# Substitutions in a minibinder against a putative acetyltransferase

The target is a putative acetyltransferase from Pseudomonadota.

Target sequence: MKIRRFMYGDELPLLAVFISSVRGLAIQDYTPEQIDAWAPQQSARSKWDNDEWQQKIRTLRPFVVEIKQQIVGYADLQSTGYIDHFFVAQHAARQGVGSLLMQHIDAQAKLLSLTELTADVSLTAEPFFARHGFHIIKRNRAICRGVILLNASMKKSI

Starting binder sequence: MVRFTDLEEAARAYTRNVMRRRGIDPDDPRYRAEFERGVAAFREKFGDLEEPIVDFDGFDAPSAI

Folding the sequences together gives this model.
Amino acid sequence: MKIRRFMYGDELPLLAVFISSVRGLAIQDYTPEQIDAWAPQQSARSKWDNDEWQQKIRTLRPFVVEIKQQIVGYADLQSTGYIDHFFVAQHAARQGVGSLLMQHIDAQAKLLSLTELTADVSLTAEPFFARHGFHIIKRNRAICRGVILLNASMKKSI
Amino acid sequence: MVRFTDLEEAARAYTRNVMRRRGIDPDDPRYRAEFERGVAAFREKFGDLEEPIVDFDGFDAPSAI
Repeated sequence: MKIRRFMYGDELPLLAVFISSVRGLAIQDYTPEQIDAWAPQQSARSKWDNDEWQQKIRTLRPFVVEIKQQIVGYADLQSTGYIDHFFVAQHAARQGVGSLLMQHIDAQAKLLSLTELTADVSLTAEPFFARHGFHIIKRNRAICRGVILLNASMKKSI
Repeated sequence: MVRFTDLEEAARAYTRNVMRRRGIDPDDPRYRAEFERGVAAFREKFGDLEEPIVDFDGFDAPSAI
């Protein structure tokens, strides 16, 4: 496993990781309608959707995990201590990719002199974040493409 | 994700996003009635949310799986 920073050209492979993660892992905790709202399949995405993805992921500048030169996971850390995205492809789940990303984020947070990390965490990811020292500060109803998805705001002191 | 403390602000931001996804400029006066209908629809559907959180494109979805 190798971890690096985002590079131009990663946009579509990272979109594939996002779609794989949501549609392959989050289905155990969300309805098909919620999954379709959160991560529409590639065939259902407009040009505008793809342009928005490109702009968003370039702004996040995430850390990227590769296995055998294939991108299998990514996560960002904003200068405020907020984690906006944290996703692992379904086929790479439970291989330590998430732990590597979190360890890297913890190290980066210390370099930035941050005292806490925060994230809005899916029902699916909640146990993972809890194992890494996050605790729930409130539960949310997030509106995504007209559909409500439950998540939790979580925090970790570092 | 974007957390709003004002339902009206959330409704307007959401409606702009929906119109842009359809290729419609939400600031074009020809579409003002459509914009206001969208705002009203959002308020009707989500009006009992105290602090609405909006994920504009699914890309701001709850982090971490």

All structures and outcomes here are computed, not measured, and real binding may differ.

## 1. p.Arg21Tyr

In the binder's first helix, p.Arg21Tyr is predicted to be deleterious. Arg21 rests against target Trp48 and pairs with target Asp49, despite the positive charge of target Arg145 nearby. With tyrosine, the binder cannot be placed reliably, so the salt bridge probably outweighs the repulsion. Arg21 stays.

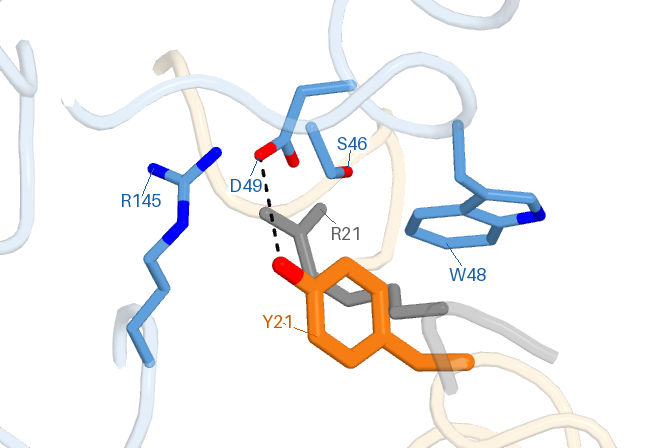
Binder p.Arg21Tyr, with the old side chain gray, the new one orange, and target Trp48, Asp49 and Arg145 blue. Only one of the repeated predictions is pictured each time, with dashes for its possible hydrogen bonds; the text counts only contacts that most of the models share.

## 2. p.Phe59Trp

The calculation strongly favors p.Phe59Trp, in the binder's C-terminal loop. Phe59 lies among target Phe18, Arg45, Asp49 and Trp53. Tryptophan keeps these neighbors, reaches target Leu15, Pro40 and Glu52, and hydrogen bonds to the Asp49 backbone. The larger indole appears to fill the pocket better while supplying a donor that phenylalanine lacks. The substitution is carried forward.

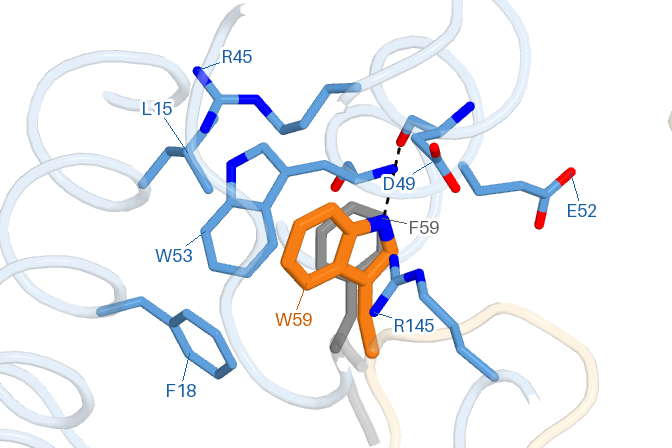
Binder p.Phe59Trp among target Leu15, Phe18, Arg45, Asp49, Glu52 and Trp53.

## 3. p.Arg3Glu

For p.Arg3Glu, in the binder's first strand, the predicted effect is strongly negative. Arg3 hydrogen bonds to target Asn140 and lies against the similarly charged target Lys138. Glutamate could in principle pair with that lysine, yet no dependable complex emerges. Arginine's reach and hydrogen bonding may matter more than charge matching, and it is retained.

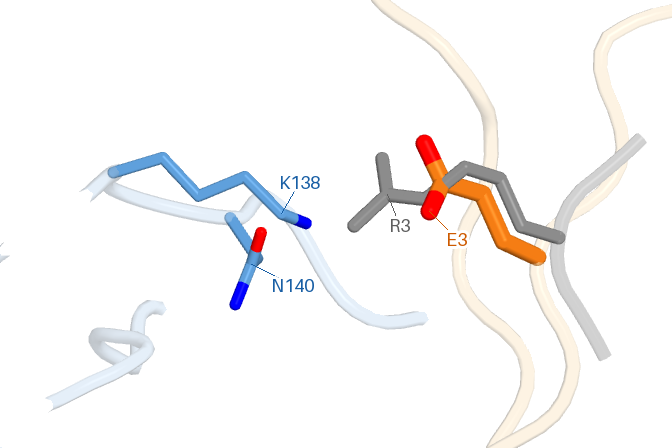
Binder p.Arg3Glu beside target Lys138 and Asn140.

## 4. p.Lys45Ser

Predicted affinity is much lower with p.Lys45Ser, in the binder's second helix. Lys45 donates a hydrogen bond to the backbone of target Gly146. Serine is probably too short to span that gap, and the variant's binding mode is uncertain. Lysine remains.

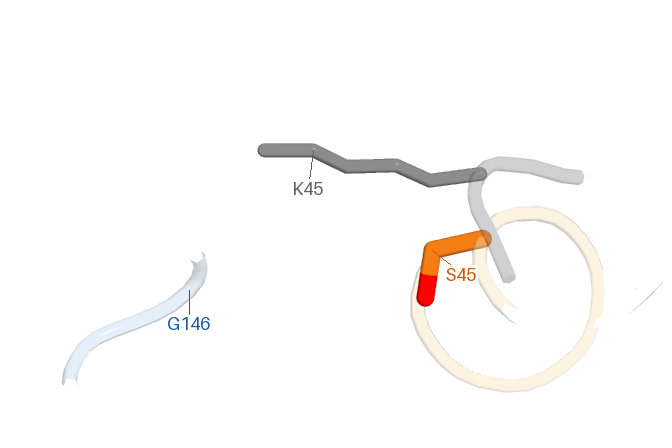
Binder p.Lys45Ser, overlaid on the earlier pose, with target Gly146.

## 5. p.Arg3Leu and p.Pro62His

Together, p.Arg3Leu and p.Pro62His are computed to be unfavorable. In the binder's first strand, leucine gives up arginine's contacts with target Lys138 and Asn140. In the terminal loop, histidine keeps proline's contact with target Trp38 but trades target Val121, Ser122 and Asn151 for Phe87 and backbone bonds to Asp84 and Phe86. Neighboring binder Ser63 also loses hydrogen bonds. Either substitution could be responsible, and neither is kept.

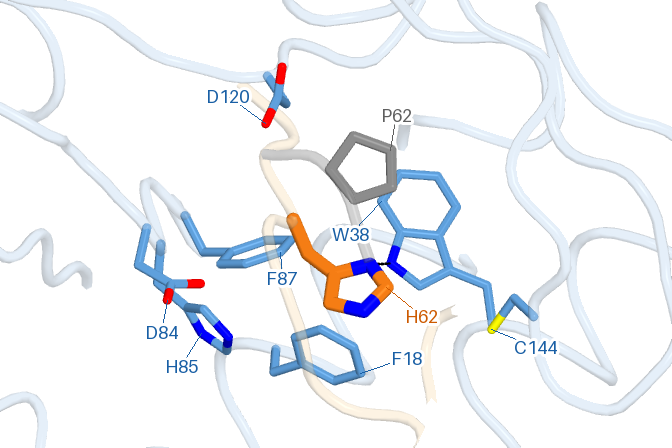
Binder p.Pro62His with target Trp38, Asp84, His85 and Phe87.

## 6. p.Phe46Leu

The second-helix substitution p.Phe46Leu is strongly disfavored by the calculation. Binder Phe46 covers target Ile143, Gly146 and Ile148, whereas leucine reaches only Ile143. Binder Leu49 also loses touch with Ile148. This hydrophobic patch seems to need the breadth of the aromatic ring, which is retained.

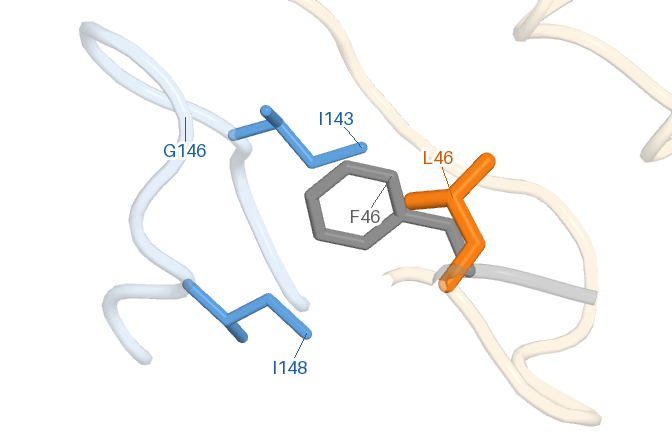
Binder p.Phe46Leu with target Ile143, Gly146 and Ile148.

## 7. p.Asp60Ser

In the terminal loop, p.Asp60Ser is predicted to be beneficial. Binder Asp60 forms a salt bridge with target Lys56 but also sits near target Asp84. Serine still hydrogen bonds to the lysine and, being neutral, presumably relieves the repulsion. Binder Ser63 gains a bond to the Asp84 backbone, and binder Glu51 pairs with target Lys138. This becomes the best design so far.

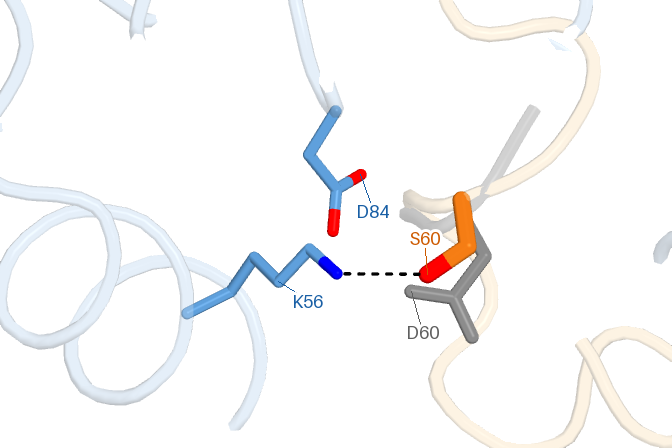
Binder p.Asp60Ser near target Lys56 and Asp84.

## 8. p.Ile65Asp

At the binder's last residue, p.Ile65Asp has a large negative predicted effect. Ile65 nestles against target Ser21, Leu25 and Phe87, its backbone bonded to target Phe86. The aspartate variant finds no convincing fit, plausibly because burying a charge in these largely nonpolar surroundings is costly. It is discarded.

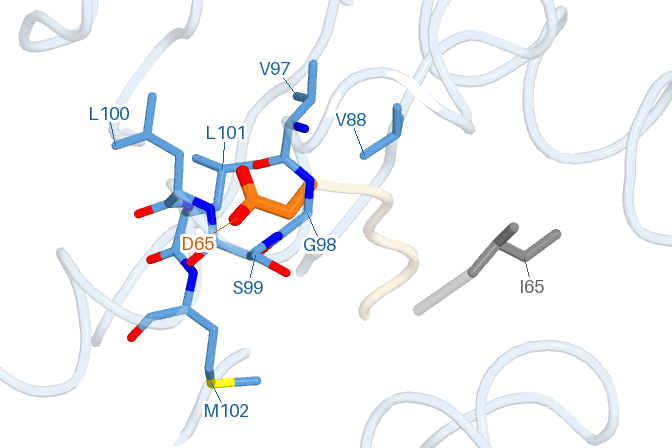
Binder p.Ile65Asp, overlaid on the earlier pose, with target Val88 and Val97 through Met102.

## 9. p.Asp57Lys and p.Ser63Asn

Combining the loop substitutions p.Asp57Lys and p.Ser63Asn makes predicted affinity much lower. Binder Asp57 pairs with target Lys56, while binder Ser63 bonds to the target backbone at Asp84, Phe86 and Asp120. The variant has no trustworthy placement. Lysine could turn attraction into repulsion, and asparagine could crowd the serine's niche, but their effects cannot be separated. Both are dropped.

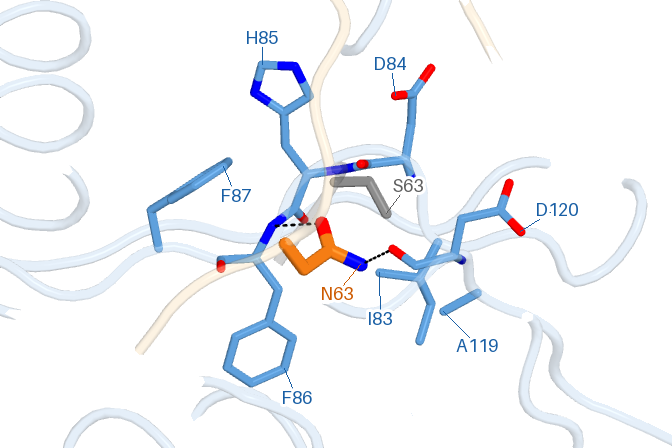
Binder p.Ser63Asn with target Asp84, Phe86 and Asp120.

## 10. p.Ala61Val

The loop substitution p.Ala61Val is predicted to be neutral. Binder Ala61 only grazes target Trp38, Cys144 and Leu149, and valine leans on target Ala142 instead. The added nonpolar bulk brings no evident gain, so the best design so far keeps alanine.

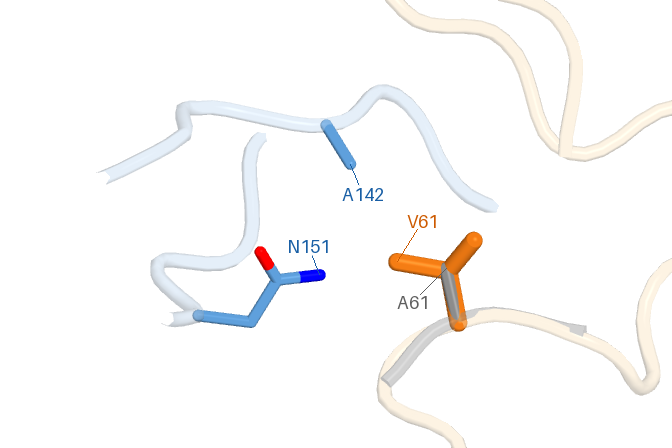
Binder p.Ala61Val beside target Ala142 and Asn151.

## 11. p.Val54Phe

In the binder's second strand, p.Val54Phe is computed to be highly unfavorable. Val54 has only marginal contact with target Ile143, which hardly explains why the variant lacks a reliable pose. A bulky ring might disturb flanking binder Ile53 and Asp55, whose backbones pair with Ile143. Valine stays.

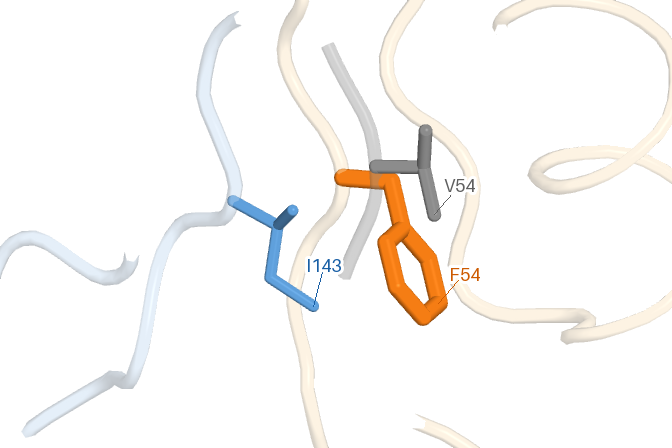
Binder p.Val54Phe next to target Ile143.

## 12. p.Ala61Pro and p.Ile65Val

The terminal-loop pair p.Ala61Pro and p.Ile65Val is predicted to be strongly deleterious. Beforehand, binder Ala61 makes only glancing contacts, while binder Ile65 sits against target Ser21, Leu25 and Phe87. Afterward, the complex is too uncertain to interpret. Proline restricts the backbone and valine shortens the terminal side chain, but this variant isolates neither effect. It is set aside.

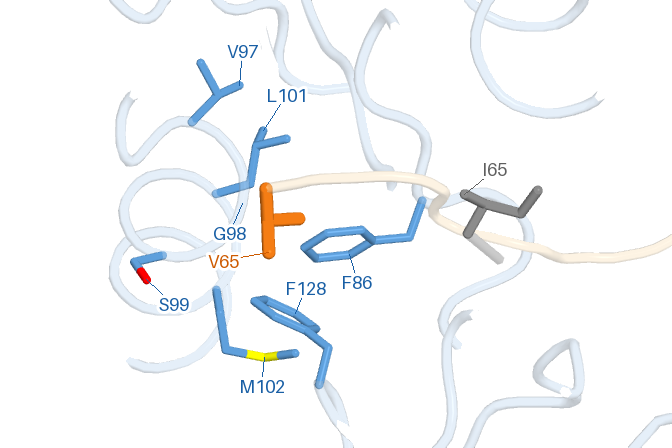
Binder p.Ile65Val, overlaid on the earlier pose, with target Phe86, Val97, Leu101 and Phe128.

## 13. p.Ala61Ser

With p.Ala61Ser, the predicted effect is positive. This binder loop position now settles against target Trp38, which alanine merely brushes, and binder Tyr14 gains a hydrogen bond to the backbone of target Gly146. Since valine makes little difference here, a small polar group may suit the site better than extra hydrophobic bulk. Serine is carried forward.

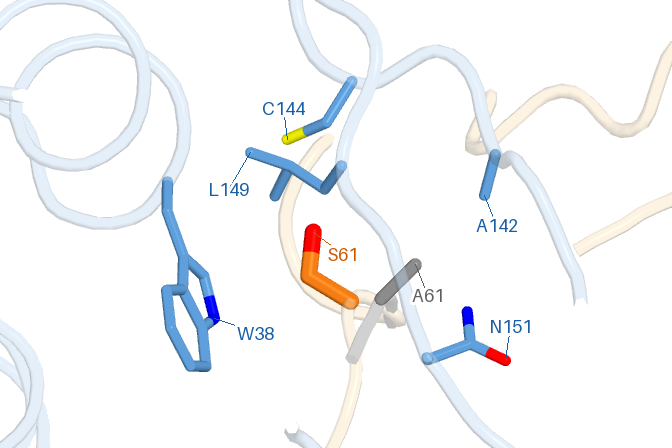
Binder p.Ala61Ser among target Trp38, Cys144, Leu149 and Asn151.

## 14. p.Trp59Tyr

The calculation heavily disfavors p.Trp59Tyr in the binder's loop. Tyrosine keeps contact with target Phe18 and Trp53 and hydrogen bonds to target Arg45. However, it loses tryptophan's reach to target Leu15, Pro40 and Glu52, and the bond to the target's Asp49 backbone. Like phenylalanine, it appears too small for the pocket. Trp59 remains.

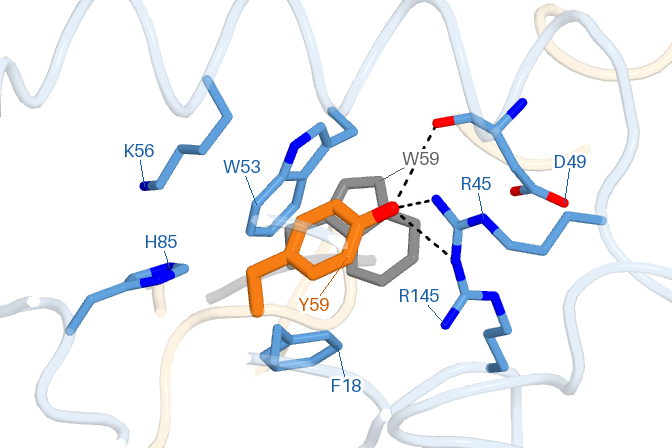
Binder p.Trp59Tyr with target Phe18, Arg45, Asp49, Trp53 and His85.

## 15. p.Pro52Trp and p.Ile65Val

With p.Pro52Trp and p.Ile65Val together, predicted affinity is higher. In the binder's second strand, Pro52 has no persistent target contact, and tryptophan just skims target Ile143. Binder Ile65 touches only target Ala125 in the best design so far, whereas valine lodges among target Ser21, Val22, Leu25, Ala26, Trp38, Phe87 and Thr124 and bonds backbone to backbone with Phe86.

This suggests a better-seated terminus, but valine is also present in the disfavored variant 12, and neither substitution is tested alone. Both are kept.

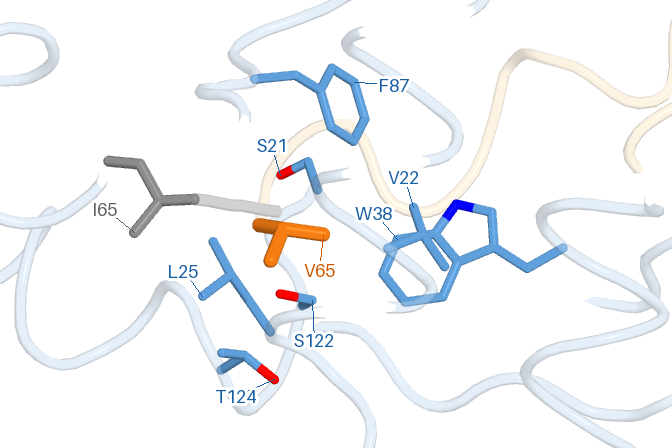
Binder p.Ile65Val among target Ser21, Val22, Leu25, Trp38, Phe87 and Thr124.

## 16. p.Gly58Glu

The loop substitution p.Gly58Glu is computed to be very unfavorable. Binder Gly58 bonds through its backbone to target Arg145. Glutamate preserves that bond and adds a salt bridge, but approaches the negative charge of target Asp49. Binder Ser61, Pro62 and Ser63 lose contacts with target Asn151, Leu149 and Tyr82, respectively. Repulsion, or the loss of glycine's flexibility, may outweigh the new ion pair. Glycine is retained.

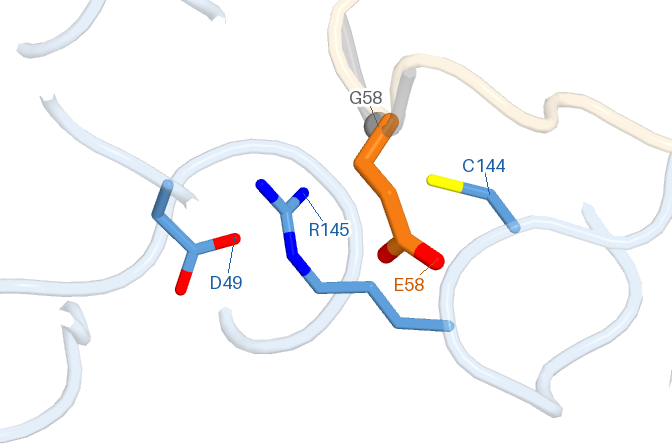
Binder p.Gly58Glu near target Asp49, Cys144 and Arg145.

## What the target wants from a binder

The best design overall is variant 15, which carries p.Pro52Trp, p.Phe59Trp, p.Asp60Ser, p.Ala61Ser and p.Ile65Val. Its predicted affinity is much higher than that of the starting binder.

Final binder sequence: MVRFTDLEEAARAYTRNVMRRRGIDPDDPRYRAEFERGVAAFREKFGDLEEWIVDFDGWSSPSAV

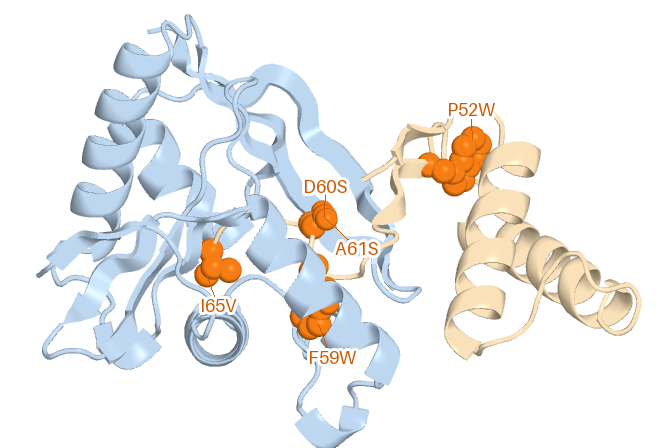
The final complex, with the target pale blue, the binder pale orange, and side chains that differ from the start as orange spheres.

The predictions favor a binder whose C-terminal loop fits closely into the target. Tryptophan at binder position 59 is strongly preferred to phenylalanine or tyrosine in the pocket around target Phe18 and Trp53. Around it, the binder does best with glycine at 58 and small, neutral, polar side chains at 60 and 61. A branched hydrophobic residue suits position 65. Binder Asp57, Pro62 and Ser63 also appear worth keeping, though they are changed only in pairs.

Outside the loop, the favored binder pairs the backbones of Ile53 and Asp55 with target Ile143 and covers the adjacent hydrophobic patch with its own Phe46. It keeps long, basic side chains at positions 3, 21 and 45 for hydrogen bonds or ion pairing.

The predictions argue against shrinking the binder's aromatics at 46 and 59, placing a large ring at 54, or introducing acidic residues at 3, 58 or 65, even where a positive target residue lies within reach.